The target is a Campylobacter protein of the Sua5/YciO/YrdC/YwlC family, possibly one domain of it: MTKPKLYLAQTDTTAGLLSQDLARLNLAKARPASKPCLITLPDFARLREIAKAPVAHRRRIRASKKTTYLYPNGTAARVVNNGAHQKFLSRLGWAFSSSANRHGDKFDESFAKSVADEVVSERLFEGEASSMFRLSRTRLRRLR

The starting binder is a nanobody, numbered sequentially rather than by an antibody scheme: EVQLVESGGGLVQAGGSLRLSCVASGISLSMVILAWYRQPPGNERDWVATIIGSMKTYADSVKGRFTVSRDNAKNTLYLQMNSLEPEDTATYYCWDYNRRIWGQGTLVTVSS

This is the structural model for those sequences.
Amino acid sequence: MTKPKLYLAQTDTTAGLLSQDLARLNLAKARPASKPCLITLPDFARLREIAKAPVAHRRRIRASKKTTYLYPNGTAARVVNNGAHQKFLSRLGWAFSSSANRHGDKFDESFAKSVADEVVSERLFEGEASSMFRLSRTRLRRLR
Amino acid sequence: EVQLVESGGGLVQAGGSLRLSCVASGISLSMVILAWYRQPPGNERDWVATIIGSMKTYADSVKGRFTVSRDNAKNTLYLQMNSLEPEDTATYYCWDYNRRIWGQGTLVTVSS
């Protein structure tokens, strides 16, 4: 038996669980196996391969910090372009990402470590979730 | 109608090879995040491989033996499976993450 790793890391927003296996991540959070998670990427070059940014929003997207966009093709992604988490993502290439807490609960480091296969950050703490916007050709709608 | 249809499964001897296909209709697979999962008899679905843009990632159990690829012109996702082992016996499913749809699956049986 070999299951994909579930990583626990301090992301650009908050302590998070990350995996390239969506079902593995959702299992750890006690969510349905196919529940969508945002994708985190280390650069815009990788983003271009999975989403076409509407021309009207390109400047906003490239200037954003701690922000997730839902693109017209259905991709939900955040680019993390600096810091320690960017370096981790560059090694991995990409990951599904979710906060490292049970639904509705505050961050519990003991729980998070109990579910993760590998802890990649020394300091873990709760921060704010990313801002999230849905993009259409010319409009932008805040989701959180 | 949006549909994913897997094919290419069958019975194969250990050490053999198979190529699975997943053909999409009603949608384009260009820029879509796609994965292969497999469900061994009596077990839950396990992740096998993901293709996201040009990046390909694999479960440790298949790394080096399986290759995922995409042909956008044919709107098809592939899984080339080499050096098959009896433990690879499963129903294989393709998954379109962006639209959250599964194919119907194709059975692969690897005999010793």

The site combines a hydrophobic patch, formed by the target's I39, I50, W94 and F96, with polar surroundings that include Q20, D21, E49, N73 and T75. The binder's CDR1 brings M31 and I33 against target I50, while its CDR2 gathers T50, I52, M55 and T57 around target W94 and hydrogen-bonds to E49 through S54. From CDR3, Y97 lies among the target's L22, P36, I39 and F96, and N98 hydrogen-bonds to N73 and T75. The binder's framework also takes part, with Y37 and W47 near target D21.

All structures and binding effects here are inferred by computation, and none has been observed. Edits always name binder residues, and each mutant is made from and compared with the parent, the best design up to that point.

The T50D+M55N mutant's predicted affinity is far lower than the parent's. In the parent, both CDR2 residues rest against target W94, and M55 also reaches R46 and G93. The mutant cannot be placed reliably on the target, so its contacts are unknown. Charged and polar groups are costly to bury against an indole ring, a plausible reason for the loss, though the two edits cannot be separated.

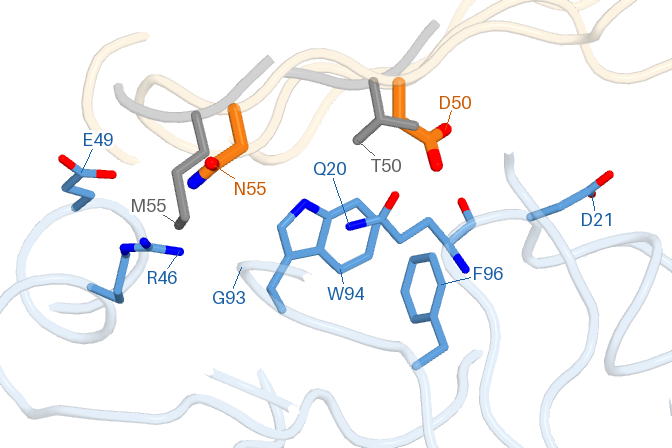
T50D+M55N near target R46, G93 and W94, with old side chains in gray, new ones in orange and target residues in blue. Here and below, any dashes link polar atoms that lie close in one sampled model; some don't hold up in repeat predictions, and the text doesn't count them.

The binder bearing T57E+N98L is predicted to underperform the parent. E57 keeps the threonine's contacts with target Q20 and W94. L98 only leans on target G74, whereas the asparagine hydrogen-bonds to T75 and the N73 backbone. Elsewhere, binder I33, I52 and M55 lose touch with target I50, I39 and G93, respectively. Leucine's inability to make side-chain hydrogen bonds is a likely cost, but the glutamate may contribute too.

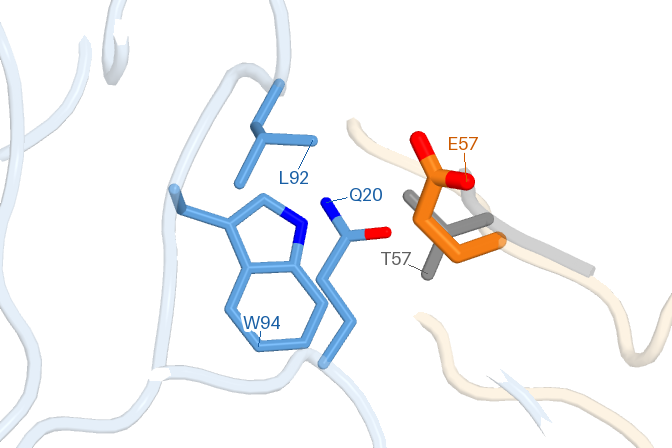
T57E beside target Q20, L92 and W94.

With S54H+N98D, computed binding comes out much weaker than for the parent, and no trustworthy complex emerges. Both edits fall on hydrogen-bonding positions: S54 engages target E49 in CDR2, and N98 engages target N73 and T75 in CDR3. Histidine may be too bulky to copy the serine's geometry, and aspartate lacks asparagine's amide donor. Either could matter.

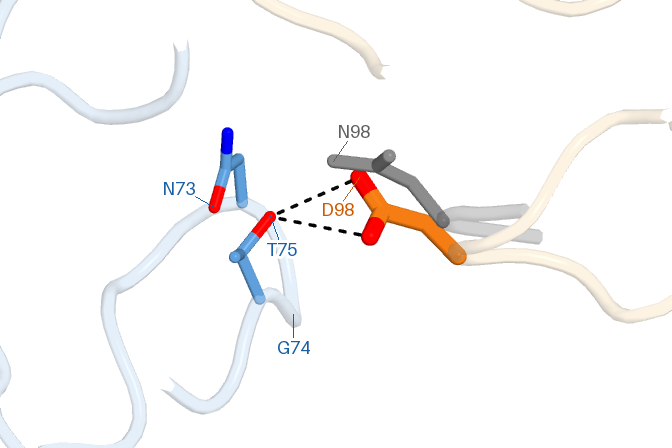
N98D beside target N73, G74 and T75.

Consider G53R+T57L, which is predicted to worsen binding greatly. The parent's G53, in CDR2, just grazes target E49 and I50, and T57 lies against Q20 and W94. An arginine near E49 might seem to offer a salt bridge, but the model finds no dependable arrangement for this mutant. There may be no room for a long side chain at 53, although the leucine could share the blame.

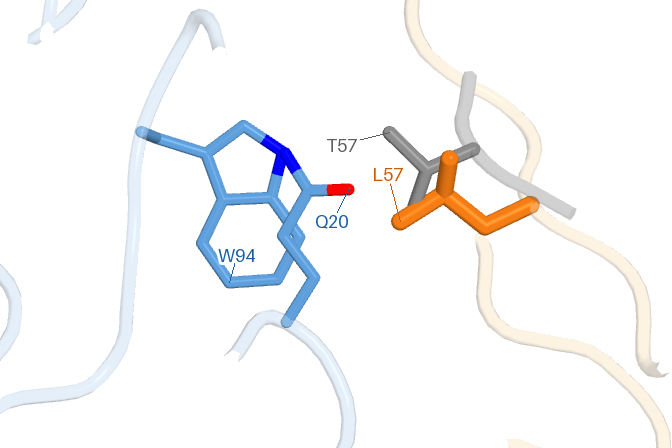
T57L beside target Q20 and W94.

The I33Y+Y97Q mutant's modelled affinity falls far below the parent's. I33 normally fits against target I39 and I50. Y97 spans L22, P36, I39 and F96 and hydrogen-bonds to the C37 backbone. The mutant's position on the target is too uncertain to read contacts from. It puts a large ring at one side of the hydrophobic patch and removes one from the other, so crowding and lost packing are both possible causes.

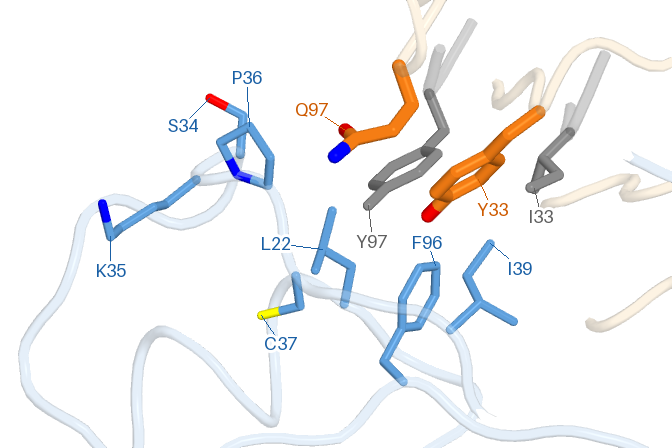
I33Y+Y97Q near target L22, P36, C37, I39 and F96.

The binder bearing N98D alone is expected to underperform the parent. D98 keeps the hydrogen bond to target T75 but loses the one to the N73 backbone, as would follow if the asparagine donates to a carbonyl there. Binder I33, I52 and M55 again slip away from target I50, I39 and G93. Matching shape is apparently not enough. The loss is smaller than with S54H+N98D, which suggests that the histidine adds a cost in that pair.

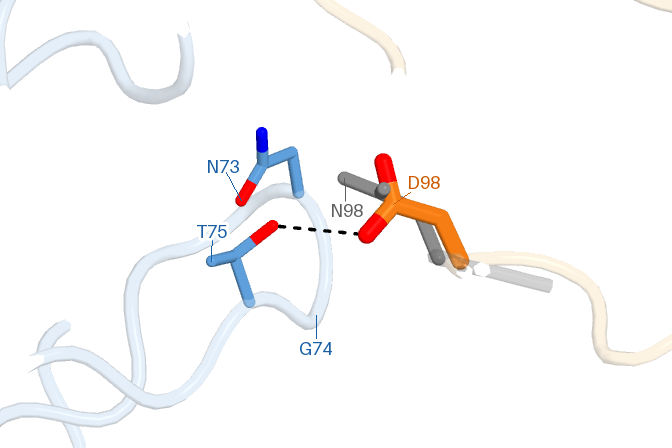
N98D with target N73, G74 and T75.

With Y97V, predicted binding is weaker than for the parent. Valine still meets target F96 but gives up L22, P36, I39 and the hydrogen bond to C37. Binder N98 also loses its bond to target N73, and I33 leaves I50, while M31 gains a backbone hydrogen bond to N73. A short hydrophobic side chain seems to do only part of the tyrosine's job.

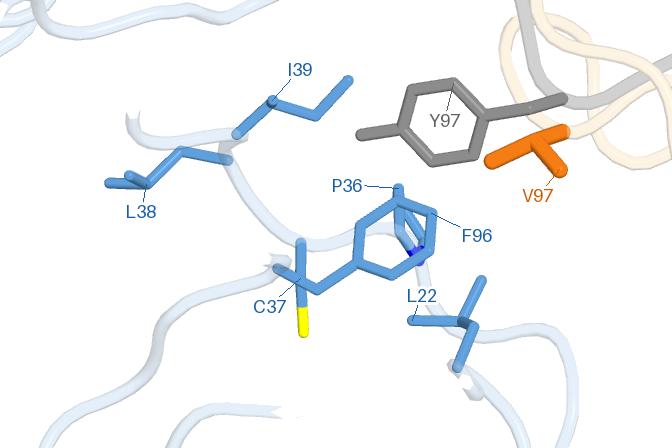
Y97V among target L22, P36, C37, I39 and F96.

Consider G53W+T57L, which sharply worsens computed binding. L57 retains the contacts with target Q20 and W94, and W53 now presses against E49 and I50, which the glycine hardly reaches. Yet binder I33 loses target I50, binder T50 loses W94, and binder I52 loses I39. The indole may be propping the surfaces apart, although this mutant does not separate its effect from the leucine's.

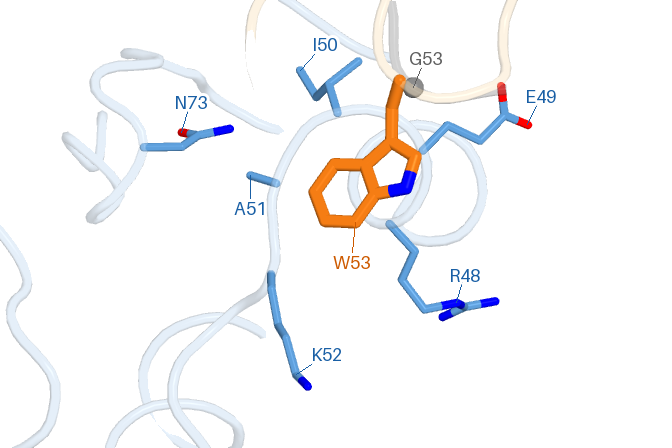
G53W near target E49, I50 and N73, with the parent laid onto the mutant's pose.

The M31Q mutant's predicted affinity is about the same as the parent's. In CDR1, methionine lies along the target's E49, I50, A51 and K52. Glutamine keeps I50 and A51 and trades the others for a hydrogen bond to the R48 backbone, while binder T57 loses contact with W94. The gain and losses appear to balance, and the parent keeps M31.

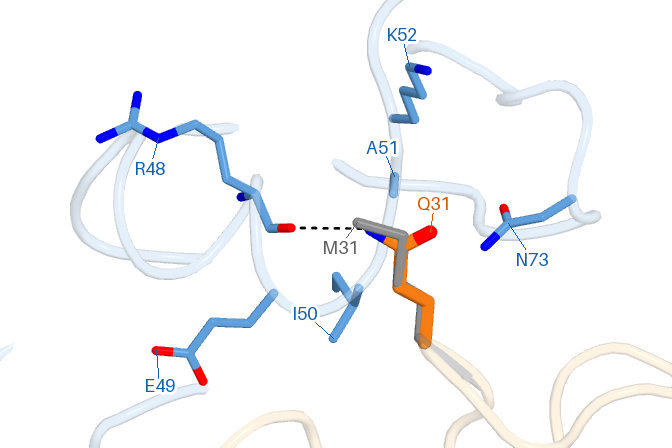
M31Q beside target R48, E49, I50, A51 and K52.

The binder bearing N98G underperforms the parent in the calculation. Glycine merely brushes target N73 and G74, and the asparagine's hydrogen bonds are gone. A new backbone hydrogen bond from binder M31 to target N73 evidently does not make up for them. Leucine, aspartate and glycine all lose the link from position 98 to the N73 backbone, which points to a need for the amide.

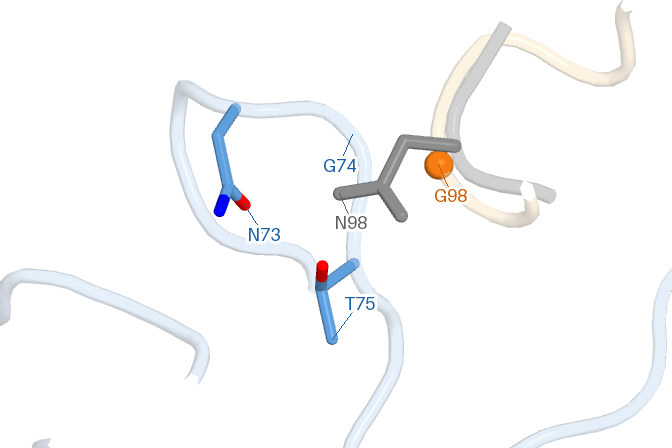
N98G beside target N73, G74 and T75.

With I52S+Y97V, modelled binding comes out far weaker than for the parent, and no convincing binding mode is found. The parent's I52 sits among target I39, I50 and W94, and its Y97 covers the neighbouring surface out to P36. Since Y97V alone is less damaging, the serine probably adds to the loss by leaving a small, polar group in a hydrophobic hollow.

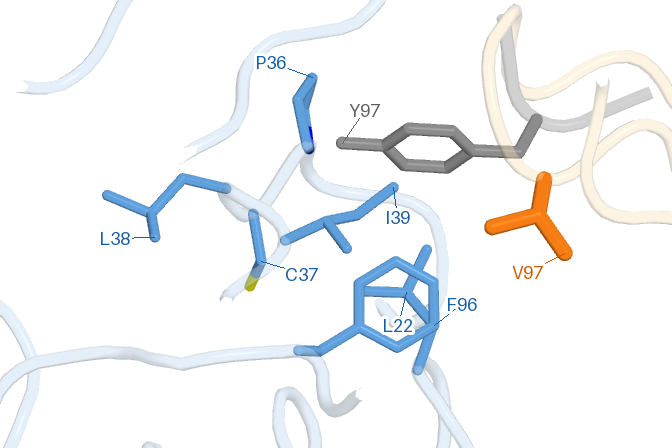
Y97V with target L22, P36, C37, I39 and F96.

Consider Y97I, which is expected to worsen binding. Like valine, isoleucine holds on to target F96 alone and offers no hydroxyl for the C37 backbone. Binder I52 loses target I39, and the hydrogen bond to N73 again passes from binder N98 to M31. An extra carbon does not restore the tyrosine's contacts, so reach and a polar tip seem to matter alongside hydrophobicity.

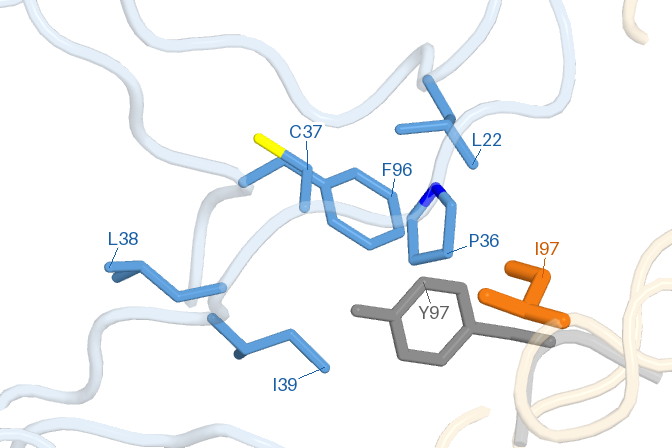
Y97I among target L22, P36, C37, I39 and F96.

The G53Y mutant's computed affinity is far lower than the parent's. Locally, tyrosine does much more than glycine: it lies against target E49 and I50 and hydrogen-bonds to N73 and the I50 backbone. But binder M31 loses target I50, and I33 loses both I39 and I50. This single edit supports the inference suggested by the arginine and tryptophan mutants, that bulk at 53 disrupts the neighbouring fit. New contacts at one residue can cost more than they bring.

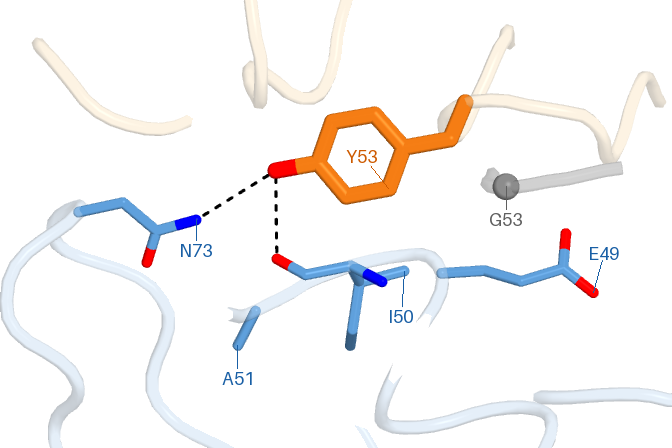
G53Y beside target E49, I50, A51 and N73.

The binder bearing S54G+Y97R is predicted to underperform the parent by a wide margin, and its placement on the target is unresolved. Glycine removes the serine hydroxyl beside target E49, while arginine puts a charge where the tyrosine ring meets L22, P36, I39 and F96. Both changes look unfavourable, but their shares are unknown.

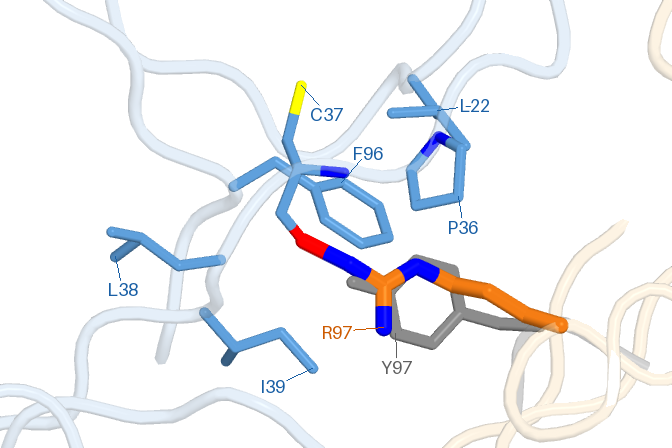
Y97R near target L22, P36, C37, I39 and F96.

With I52L, predicted binding comes out stronger than for the parent. Leucine keeps target I50 and W94 but no longer touches I39, and binder Y97 loses L22. The contacts therefore do not explain the gain. Moving the branch point one carbon outward may let the side chain settle more comfortably while staying hydrophobic. This mutant becomes the parent.

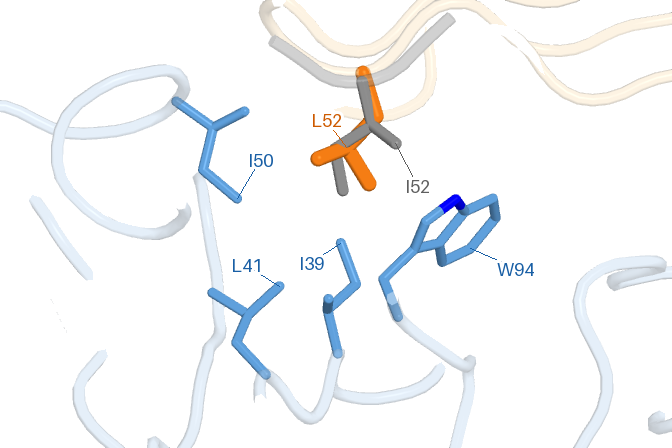
I52L among target I39, L41, I50 and W94.

Consider I33V+R100K, added to the I52L parent, which improves predicted binding. The shorter V33 keeps target I50 and releases I39, which binder L52 now reaches. In CDR3, K100 touches target P36 as the arginine does. Binder Y97 loses P36 but gains a hydrogen bond to the A76 backbone. Trimming position 33 may let its neighbours seat better, though neither edit is tested alone. Both are kept.

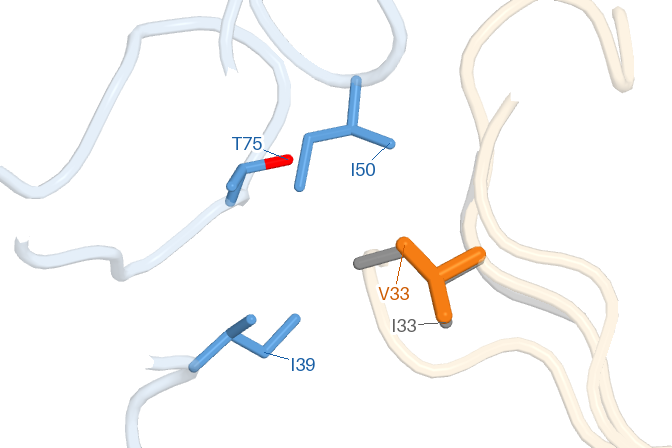
I33V beside target I39, I50 and T75.

The best design overall is I33V+I52L+R100K, with a confidently modelled interface and predicted binding far better than the starting nanobody's. Its sequence is: EVQLVESGGGLVQAGGSLRLSCVASGISLSMVVLAWYRQPPGNERDWVATILGSMKTYADSVKGRFTVSRDNAKNTLYLQMNSLEPEDTATYYCWDYNRKIWGQGTLVTVSS

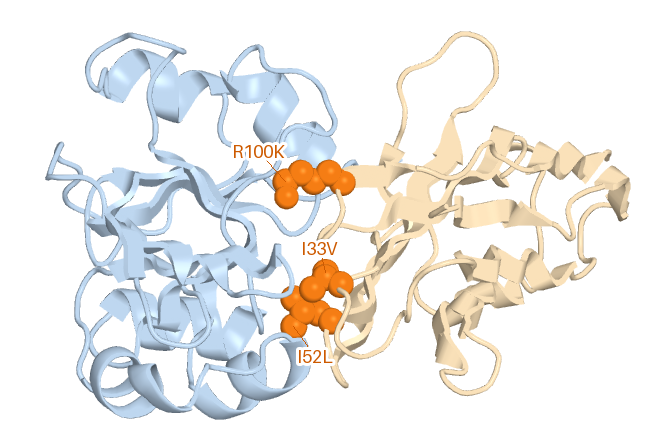
The final complex, with the target in pale blue, the binder in pale orange and the side chains changed from the start as orange spheres.

For this target, the predictions favour compact aliphatic side chains over the patch formed by I39, I50 and W94: leucine at binder position 52 and valine at 33, the latter tested only together with lysine at 100. They favour tyrosine at 97, which covers target I39 and F96 while hydrogen-bonding to the backbone, and asparagine at 98 for target N73 and T75. Glycine is preferred at 53, apparently because it lets the surfaces close. Binder S54 against target E49, and T50 and M55 against target W94, are worth keeping, although they are only ever changed in pairs of edits. Position 31 accepts methionine or glutamine.

The predictions argue against bulk at 53, short aliphatic residues at 97 and loss of the amide at 98. More tentatively, they also discourage new polar or charged groups on the hydrophobic patch. What they reward is a small adjustment of shape that preserves the surrounding hydrogen bonds.